# Minibinder mutations against an ArsR/SmtB family transcription factor

The target was an ArsR/SmtB family transcription factor from Undibacterium.

Target sequence: MSSTFSIRQQAAQQFAELIDTAFFNALCEPVRIQILSKLIELGPADISTLAEHFSQDRSVISRHLSLLEESCIVSSTREGRHRYYEVNGKSILTMLDNLSQQVRSVVNCCAC

Starting binder: GALEGLAKAEKEIDKAKERFRNSSPENILIILKDIFKAAKTFAKGLLELLEEEDDEEDEELKELLRQAAEKFEKRERMLAEPIAEKRRRRG

In silico complex, binder last:
């Protein structure tokens, strides 16, 4: 049986799917925001340099970096024996564009 | 009403995009805070839109939007201290 839906229900469901993405879930813990803040201050940094600024074990910091990388908020590159992490500005801009497109779609469809 | 809330979310997103274009990397935390603020505003606008219909079949979706707005407000607040800390360190 096909469900009847309104444009409002479709927009809300689409938004619900957006907010369940890795991007929006990656910043649910204060420590990940703190790691991101330190990366912004330091610029590209390997885990040894970054971990010096935190009380958590290196393995805990590494797990948070992996989550940030999976969400595309952070990216990494290998140079020699080291992996350097840095903030991924393009990903953040892409999320702004995605959110903008959803908002404009609802405004255009519901502004009558 | 709901259209005013949605228009506000649109303006908040435009402001975040403008800030991104004019920013150094130091403003990324502020931009993330703006993203969560705009998402919160949009969730509230969608909730108002659904409440205007007063359709009982939408109650699960309305609850998801209420929880989303609370979640985004919390994340907006969580970004406030790191932003303030960077400002204190800079001078």
């Amino acid at each position: 049986m096909s469900s009847t839906f309104s444009i409002r229900q479709q927009a809300a469901q689409q938004f619900a799917e957006l907010i369940d993405t890795a991007f929006f879930n990656a910043l649910c813990e204060p420590v990940r925001i703190q790691i991101l803040s330190k990366l912004i201050e330091l610029g590209p940094a390997d885990i040894s340099t970054l971990a010096e600024h935190f009380s958590q074990d290196r393995s805990v910091i590494s797990r948070h970096l992996s989550l940030l990388e999976e969400s595309c908020i952070v990216s990494s590159t290998r140079e020699g024996r080291h992996r350097y992490y840095e903030v991924n500005g393009k990903s953040i801009l892409t999320m702004l564009d995605n959110l903008s497109q959803q908002v404009r779609s609802v405004v255009n469809c519901c502004a009558c | 009403g709901a259209l005013e809330g949605l228009a506000k979310a649109e303006k908040e997103i435009d402001k975040a995009k403008e800030r991104f274009r004019n920013s150094s990397p130091e403003n990324i935390l502020i931009i993330l805070k703006d993203i969560f603020k705009a998402a919160k505003t949009f969730a509230k606008g969608l909730l108002e839109l659904l409440e205007e219909e007063d359709d009982e079949e939408d109650e699960e979706l309305k609850e998801l939007l209420r929880q989303a707005a609370e979640k985004f407000e919390k994340r907006e607040r969580m970004l406030a201290e790191p932003i303030a800390e960077k400002r204190r360190r800079r001078g």

All structures and effects on binding described here were computed, not measured.

## L6Q and F72Y

With L6Q and F72Y, computed binding fell far below that of the starting binder, which remained the reference, the best design so far. L6, in the binder's first helix, had rested on target V106, and F72, in its third, on target F15, I19 and F24. No reliable pose emerged. Both mutations added polar groups at greasy contacts, a plausible cost, but their effects could not be separated.

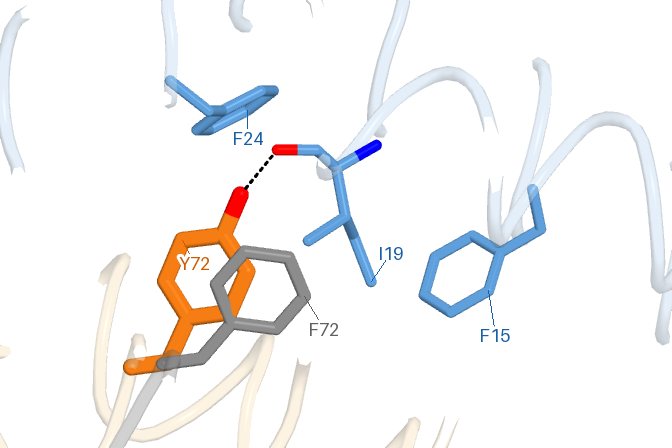
F72Y beside target F15, I19 and F24, with the old side chain gray, the new one orange and target residues blue. Dashes in these pictures mark polar contacts in a single prediction; some don't hold up in repeat predictions, and the text doesn't count them.

## E10F and E53Q

The predicted effect of E10F with E53Q was strongly negative. Binder E10 had lain against target R104, while E53, in the second helix, had formed a salt bridge with target R8. Removing negative charge beside these arginines may have been costly, although the complex was too uncertain to show new contacts.

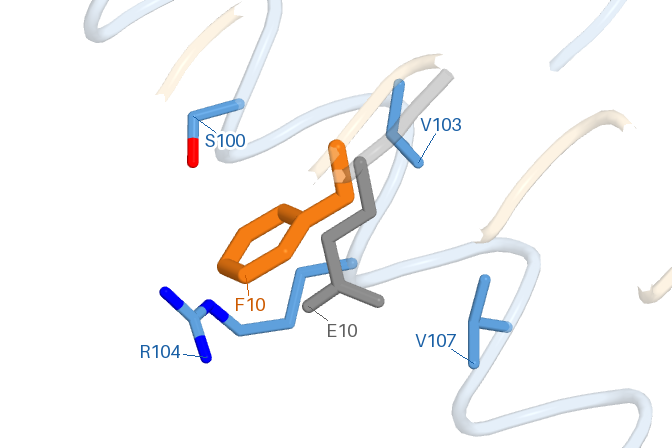
E10F with target S100, V103, R104 and V107.

## A68G and F72W

A68G and F72W together underperformed in silico. In the third helix, glycine lost the alanine's faint contact with target I19, while tryptophan met the same target F15, I19 and F24 as phenylalanine had. The larger ring thus found no new partner, and glycine may have loosened the helix.

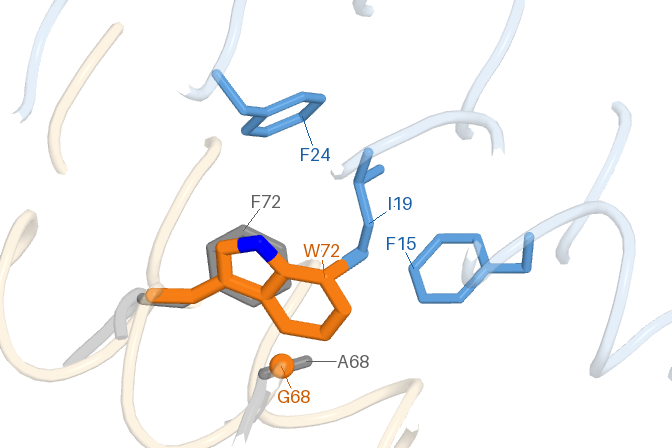
F72W and A68G with target F15, I19 and F24.

## I13K

I13K sent computed binding sharply down. The first-helix isoleucine had sat against target L99, S100 and V103; lysine kept S100 and reached L96 but left the other two. Nearby, binder K17 lost its hydrogen bond to target S100. This largely hydrophobic patch appeared to accommodate a positive charge poorly.

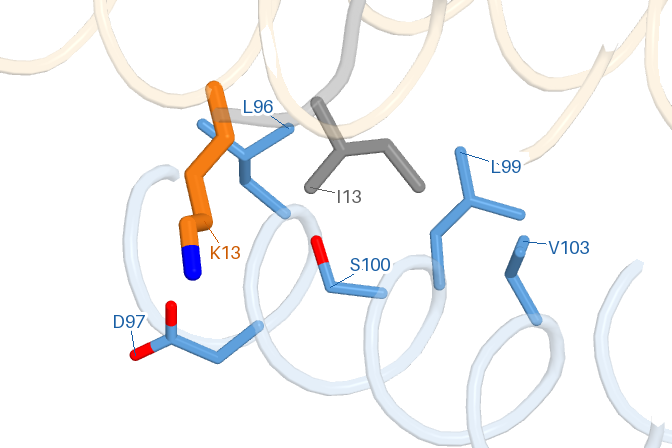
I13K with target L96, D97, L99, S100 and V103.

## L6K

On its own, L6K was expected to hurt badly. Replacing the leucine that had covered target V106 left no dependable pose. As with the earlier glutamine, a polar side chain probably made a poor partner for this nonpolar surface.

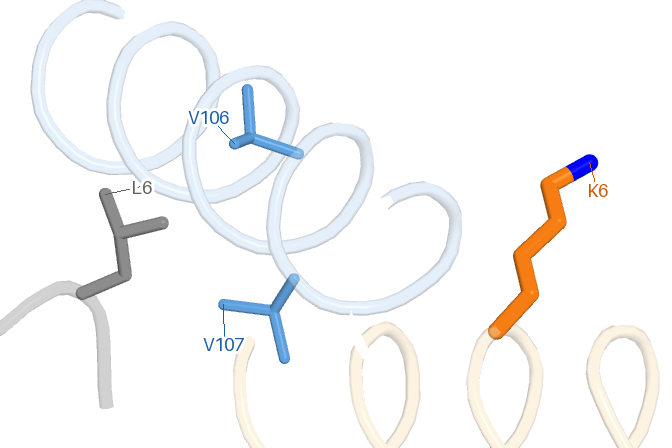
L6K laid onto the reference's pose, with target V106 and V107.

## E53L and L65V

Computed binding went down with E53L and L65V. Leucine at binder position 53 gave up the salt bridge to target R8 and only grazed that arginine. The shorter valine in the third helix no longer reached target F15 and merely brushed A12. Either the lost charge pair or the thinner packing could have been responsible.

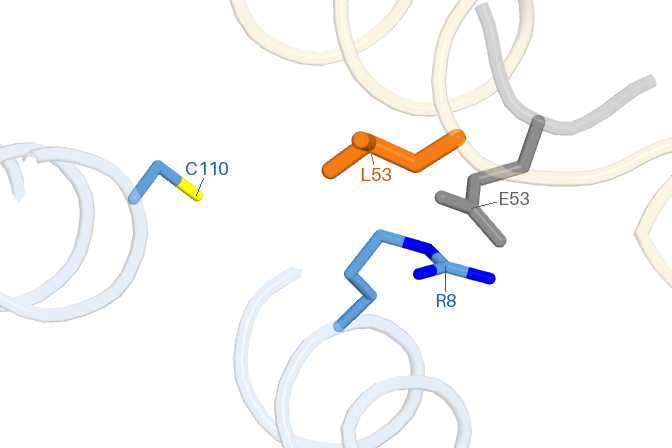
E53L with target R8 and C110, the old binder laid onto the new pose.

## F42M and R75I

The design carrying F42M and R75I outperformed the reference in silico and replaced it. In the second helix, methionine kept the phenylalanine's contacts with target F15, Q102, V103 and V106. In the third, isoleucine stayed on target L27 and C28 but lost the arginine's hydrogen bond to the backbone of target F24.

The contacts did not clearly explain the gain. A flexible methionine might have fitted more easily, or an uncharged isoleucine might have suited its nonpolar neighbours, but neither was tested alone.

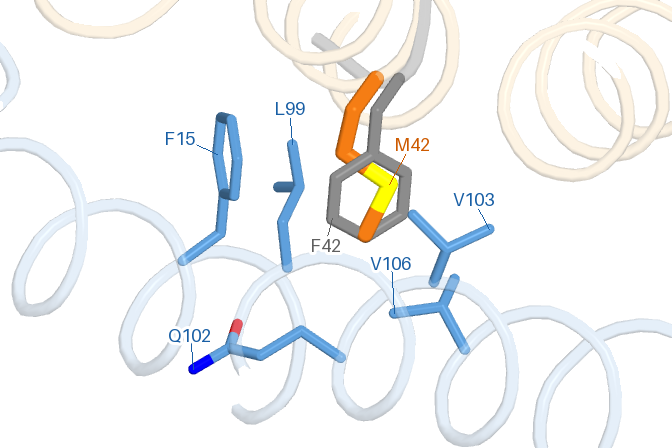
F42M with target F15, L99, Q102, V103 and V106.

## K17M and K86Y

K17M with K86Y had a large negative predicted effect. K17, in the binder's first helix, had made a salt bridge to target D97 and a hydrogen bond to S100. Methionine lay against target L93, L96 and D97 but made neither polar interaction. Near the binder's C-terminus, K86 had only skimmed target S37 and E41, and tyrosine found no lasting partner. The changes at position 17 looked the likelier cause.

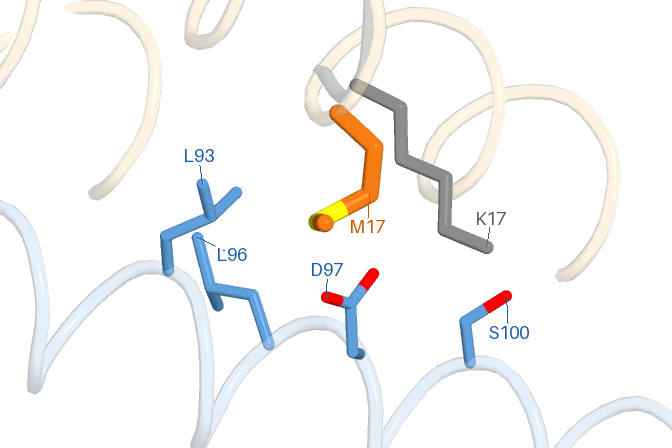
K17M with target L93, L96, D97 and S100.

## I28W

I28W raised computed binding, and this design became the reference, with M42 and I75 retained. Early in the second helix, tryptophan preserved the isoleucine's contacts with target I40 and V87 and extended to G89. Glycine's lack of a side chain probably left room for the broad ring. Contacts also shifted along the first helix, where binder L6 moved from target V106 to C110 and E10 gained target V107.

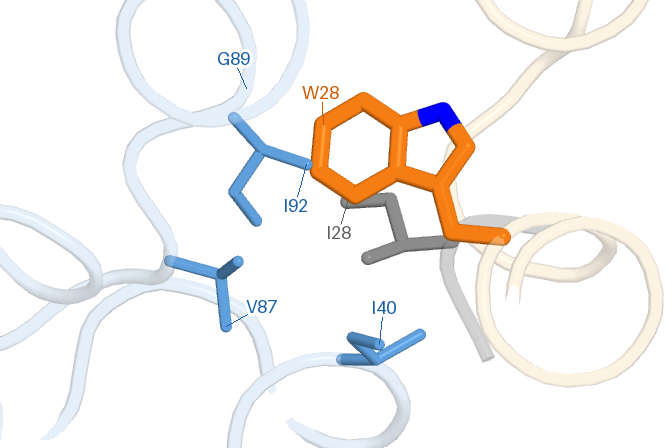
I28W with target I40, V87, G89 and I92.

## I35K and L61Y

Combining I35K and L61Y was expected to hurt considerably. Binder I35, in the second helix, had touched target L96; lysine added L99, placing a charged side chain against leucines. In the third helix, tyrosine kept L61's contacts with target Q9 and A12 but lost Q13. Burial of the charge was a plausible penalty, though the bulkier ring could also have contributed.

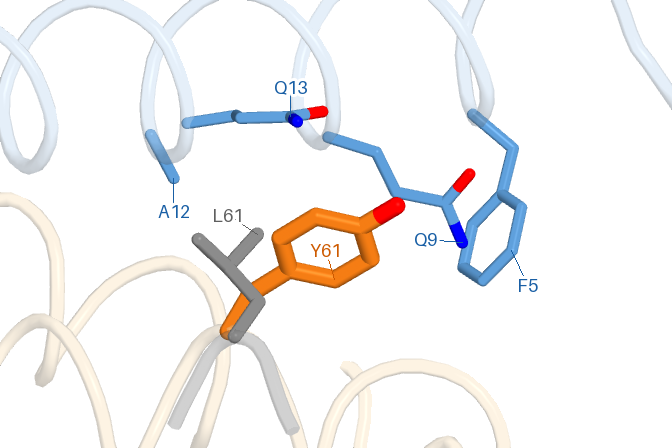
L61Y with target F5, Q9, A12 and Q13.

## L29F and K86Y

L29F and K86Y left computed binding about level, and neither was kept. In the second helix, phenylalanine added target I33 and L36 to the leucine's S37 and I40, while Y86 again made no steady contact. That K86Y was tolerated here strengthened the suspicion that K17M had caused the earlier drop.

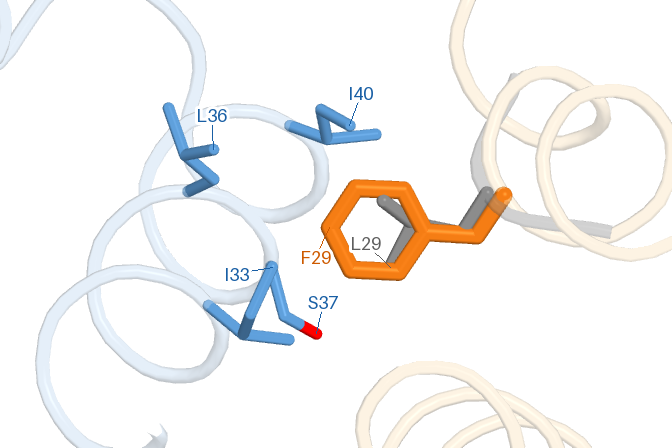
L29F with target I33, L36, S37 and I40.

## W28L and A68L

With W28L and A68L, the design underperformed by a wide margin in silico. Leucine at binder position 28 held target I40 and picked up I92, but lost V87 and G89. L68, despite its size, touched target I19 less than alanine had. The result fitted a preference for a large ring at 28, although A68L may have shared the blame.

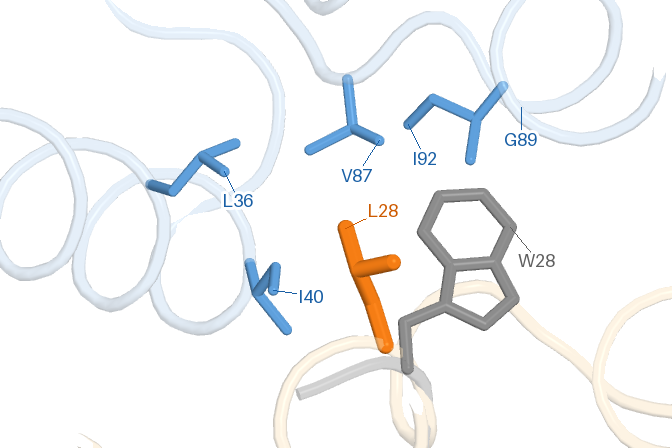
W28L with target L36, I40, V87, G89 and I92.

## I13F and A68Q

The predicted effect of I13F with A68Q was neutral, so the reference stood. F13 stayed on target L99 and S100, exchanging V103 for L96. Q68 lay against target A16 and I19 and hydrogen-bonded to the A16 backbone. Unless the mutations offset each other, position 13 seemed to accept another hydrophobic shape far more readily than lysine.

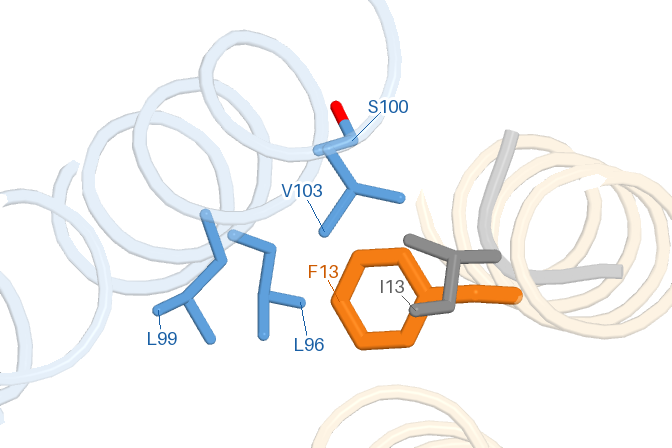
I13F with target L96, L99, S100 and V103.

## P82I

Computed binding dropped steeply with P82I. The third-helix proline had nestled against target I33 and S37, and isoleucine retained only S37. Distant contacts also disappeared, including binder D14's hydrogen bond to target S100. Because proline constrains the backbone, replacing it may have altered the helix's shape and the way the binder sat.

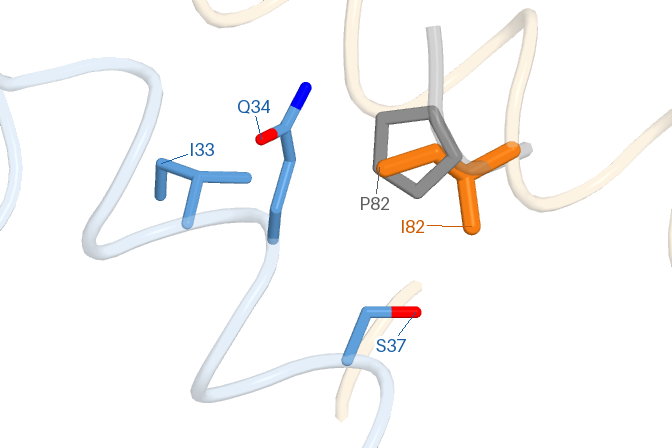
P82I with target I33, Q34 and S37.

## L6K and I35F

L6K paired with I35F underperformed in silico. Binder L6 had leaned on target C110, whereas lysine made only glancing contact with V107 and C110. F35 kept target L96 and added L99, but binder I13 lost L99. The decline agreed with the earlier L6K result, though it was milder on this reference, and the contribution of I35F remained unknown.

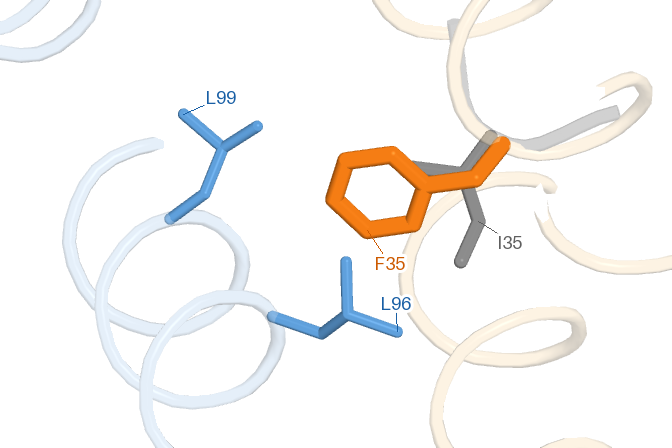
I35F with target L96 and L99.

## A39S

A39S made no appreciable difference to computed binding and was not carried forward. The second-helix alanine had scarcely reached target F15, and serine was similarly marginal against F15 and L99. So loose a contact apparently left room for a small hydroxyl group.

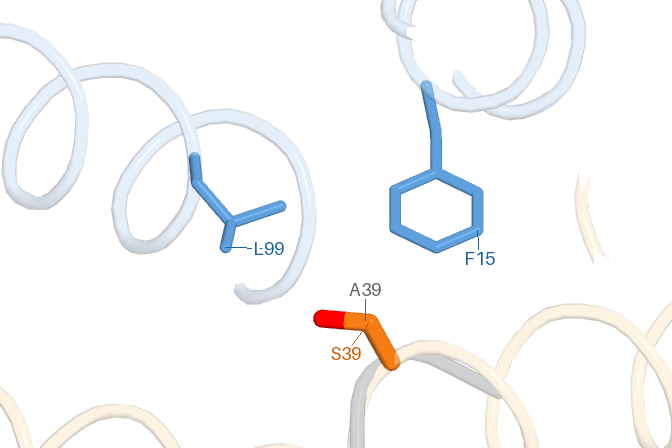
A39S with target F15 and L99.

## L3K and A7E

Together, L3K and A7E were expected neither to help nor to hurt, and the reference was unchanged. At the binder's N-terminus, L3 had touched target C110 and A7 had brushed V107; both new side chains lay against target A111. These positions were probably exposed enough to keep their charges in water.

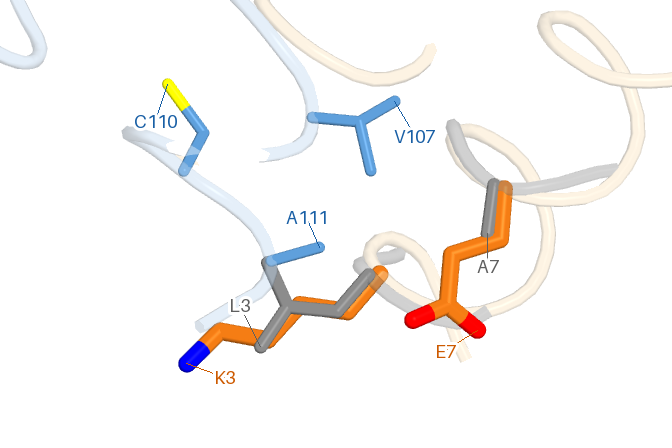
L3K and A7E with target V107, C110 and A111.

## E26T

With E26T, computed binding held steady, and the mutation was not retained. Glutamate and threonine alike only skirted target I40 from the start of the second helix, suggesting that the charge there mattered little.

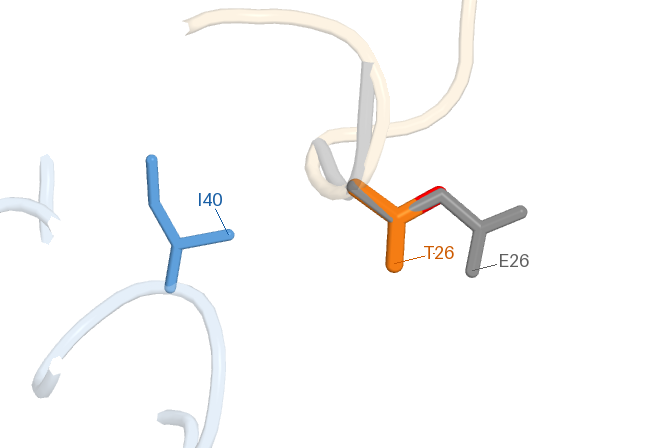
E26T with target I40.

## L29F

L29F alone performed about as well as the reference in silico and was not adopted. The ring again reached target I33 and L36 as well as S37 and I40. Wider contact brought no predicted benefit, perhaps because leucine already covered the useful surface.

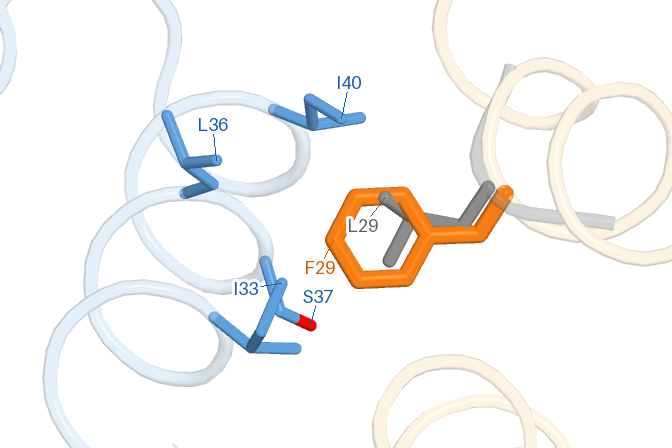
L29F with target I33, L36, S37 and I40.

## The final design

The best design carried I28W, F42M and R75I. Its computed binding was far above that of the starting binder, and its interface was predicted with confidence.

Final binder: GALEGLAKAEKEIDKAKERFRNSSPENWLIILKDIFKAAKTMAKGLLELLEEEDDEEDEELKELLRQAAEKFEKIERMLAEPIAEKRRRRG

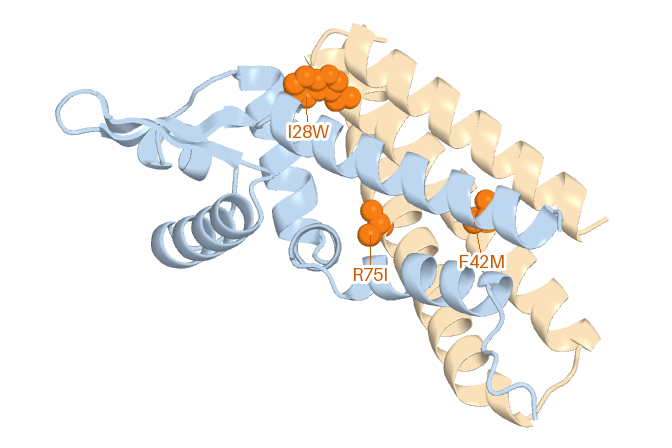
The final complex, with the target pale blue, the binder pale orange and side chains that differ from the start as orange spheres.

## What the predictions favored

The predictions favored broad hydrophobic coverage from all three binder helices. The clearest preference was for tryptophan at binder position 28, over target I40, V87 and G89. M42, against target F15 and V103, and I75, against target L27 and C28, were favored as a pair. Binder positions 6 and 13 were best kept nonpolar, facing target C110 and the L99 and V103 patch respectively, and position 82 was best left as proline beside target I33 and S37.

Evidence from paired mutations, and so less certain, supported a hydrophobic residue at binder position 35 against target L96 and phenylalanine at 72 against target F15, I19 and F24. It also supported keeping the complementary charges of binder E10 with target R104, K17 with D97, and E53 with R8.

The changes to avoid were lysine on the hydrophobic patches, removal of those salt bridges, and replacement of W28 or P82. Binder positions 3, 7, 26, 39 and 86 tolerated the substitutions tried, and extra bulk at 29 added contact without improving predicted binding.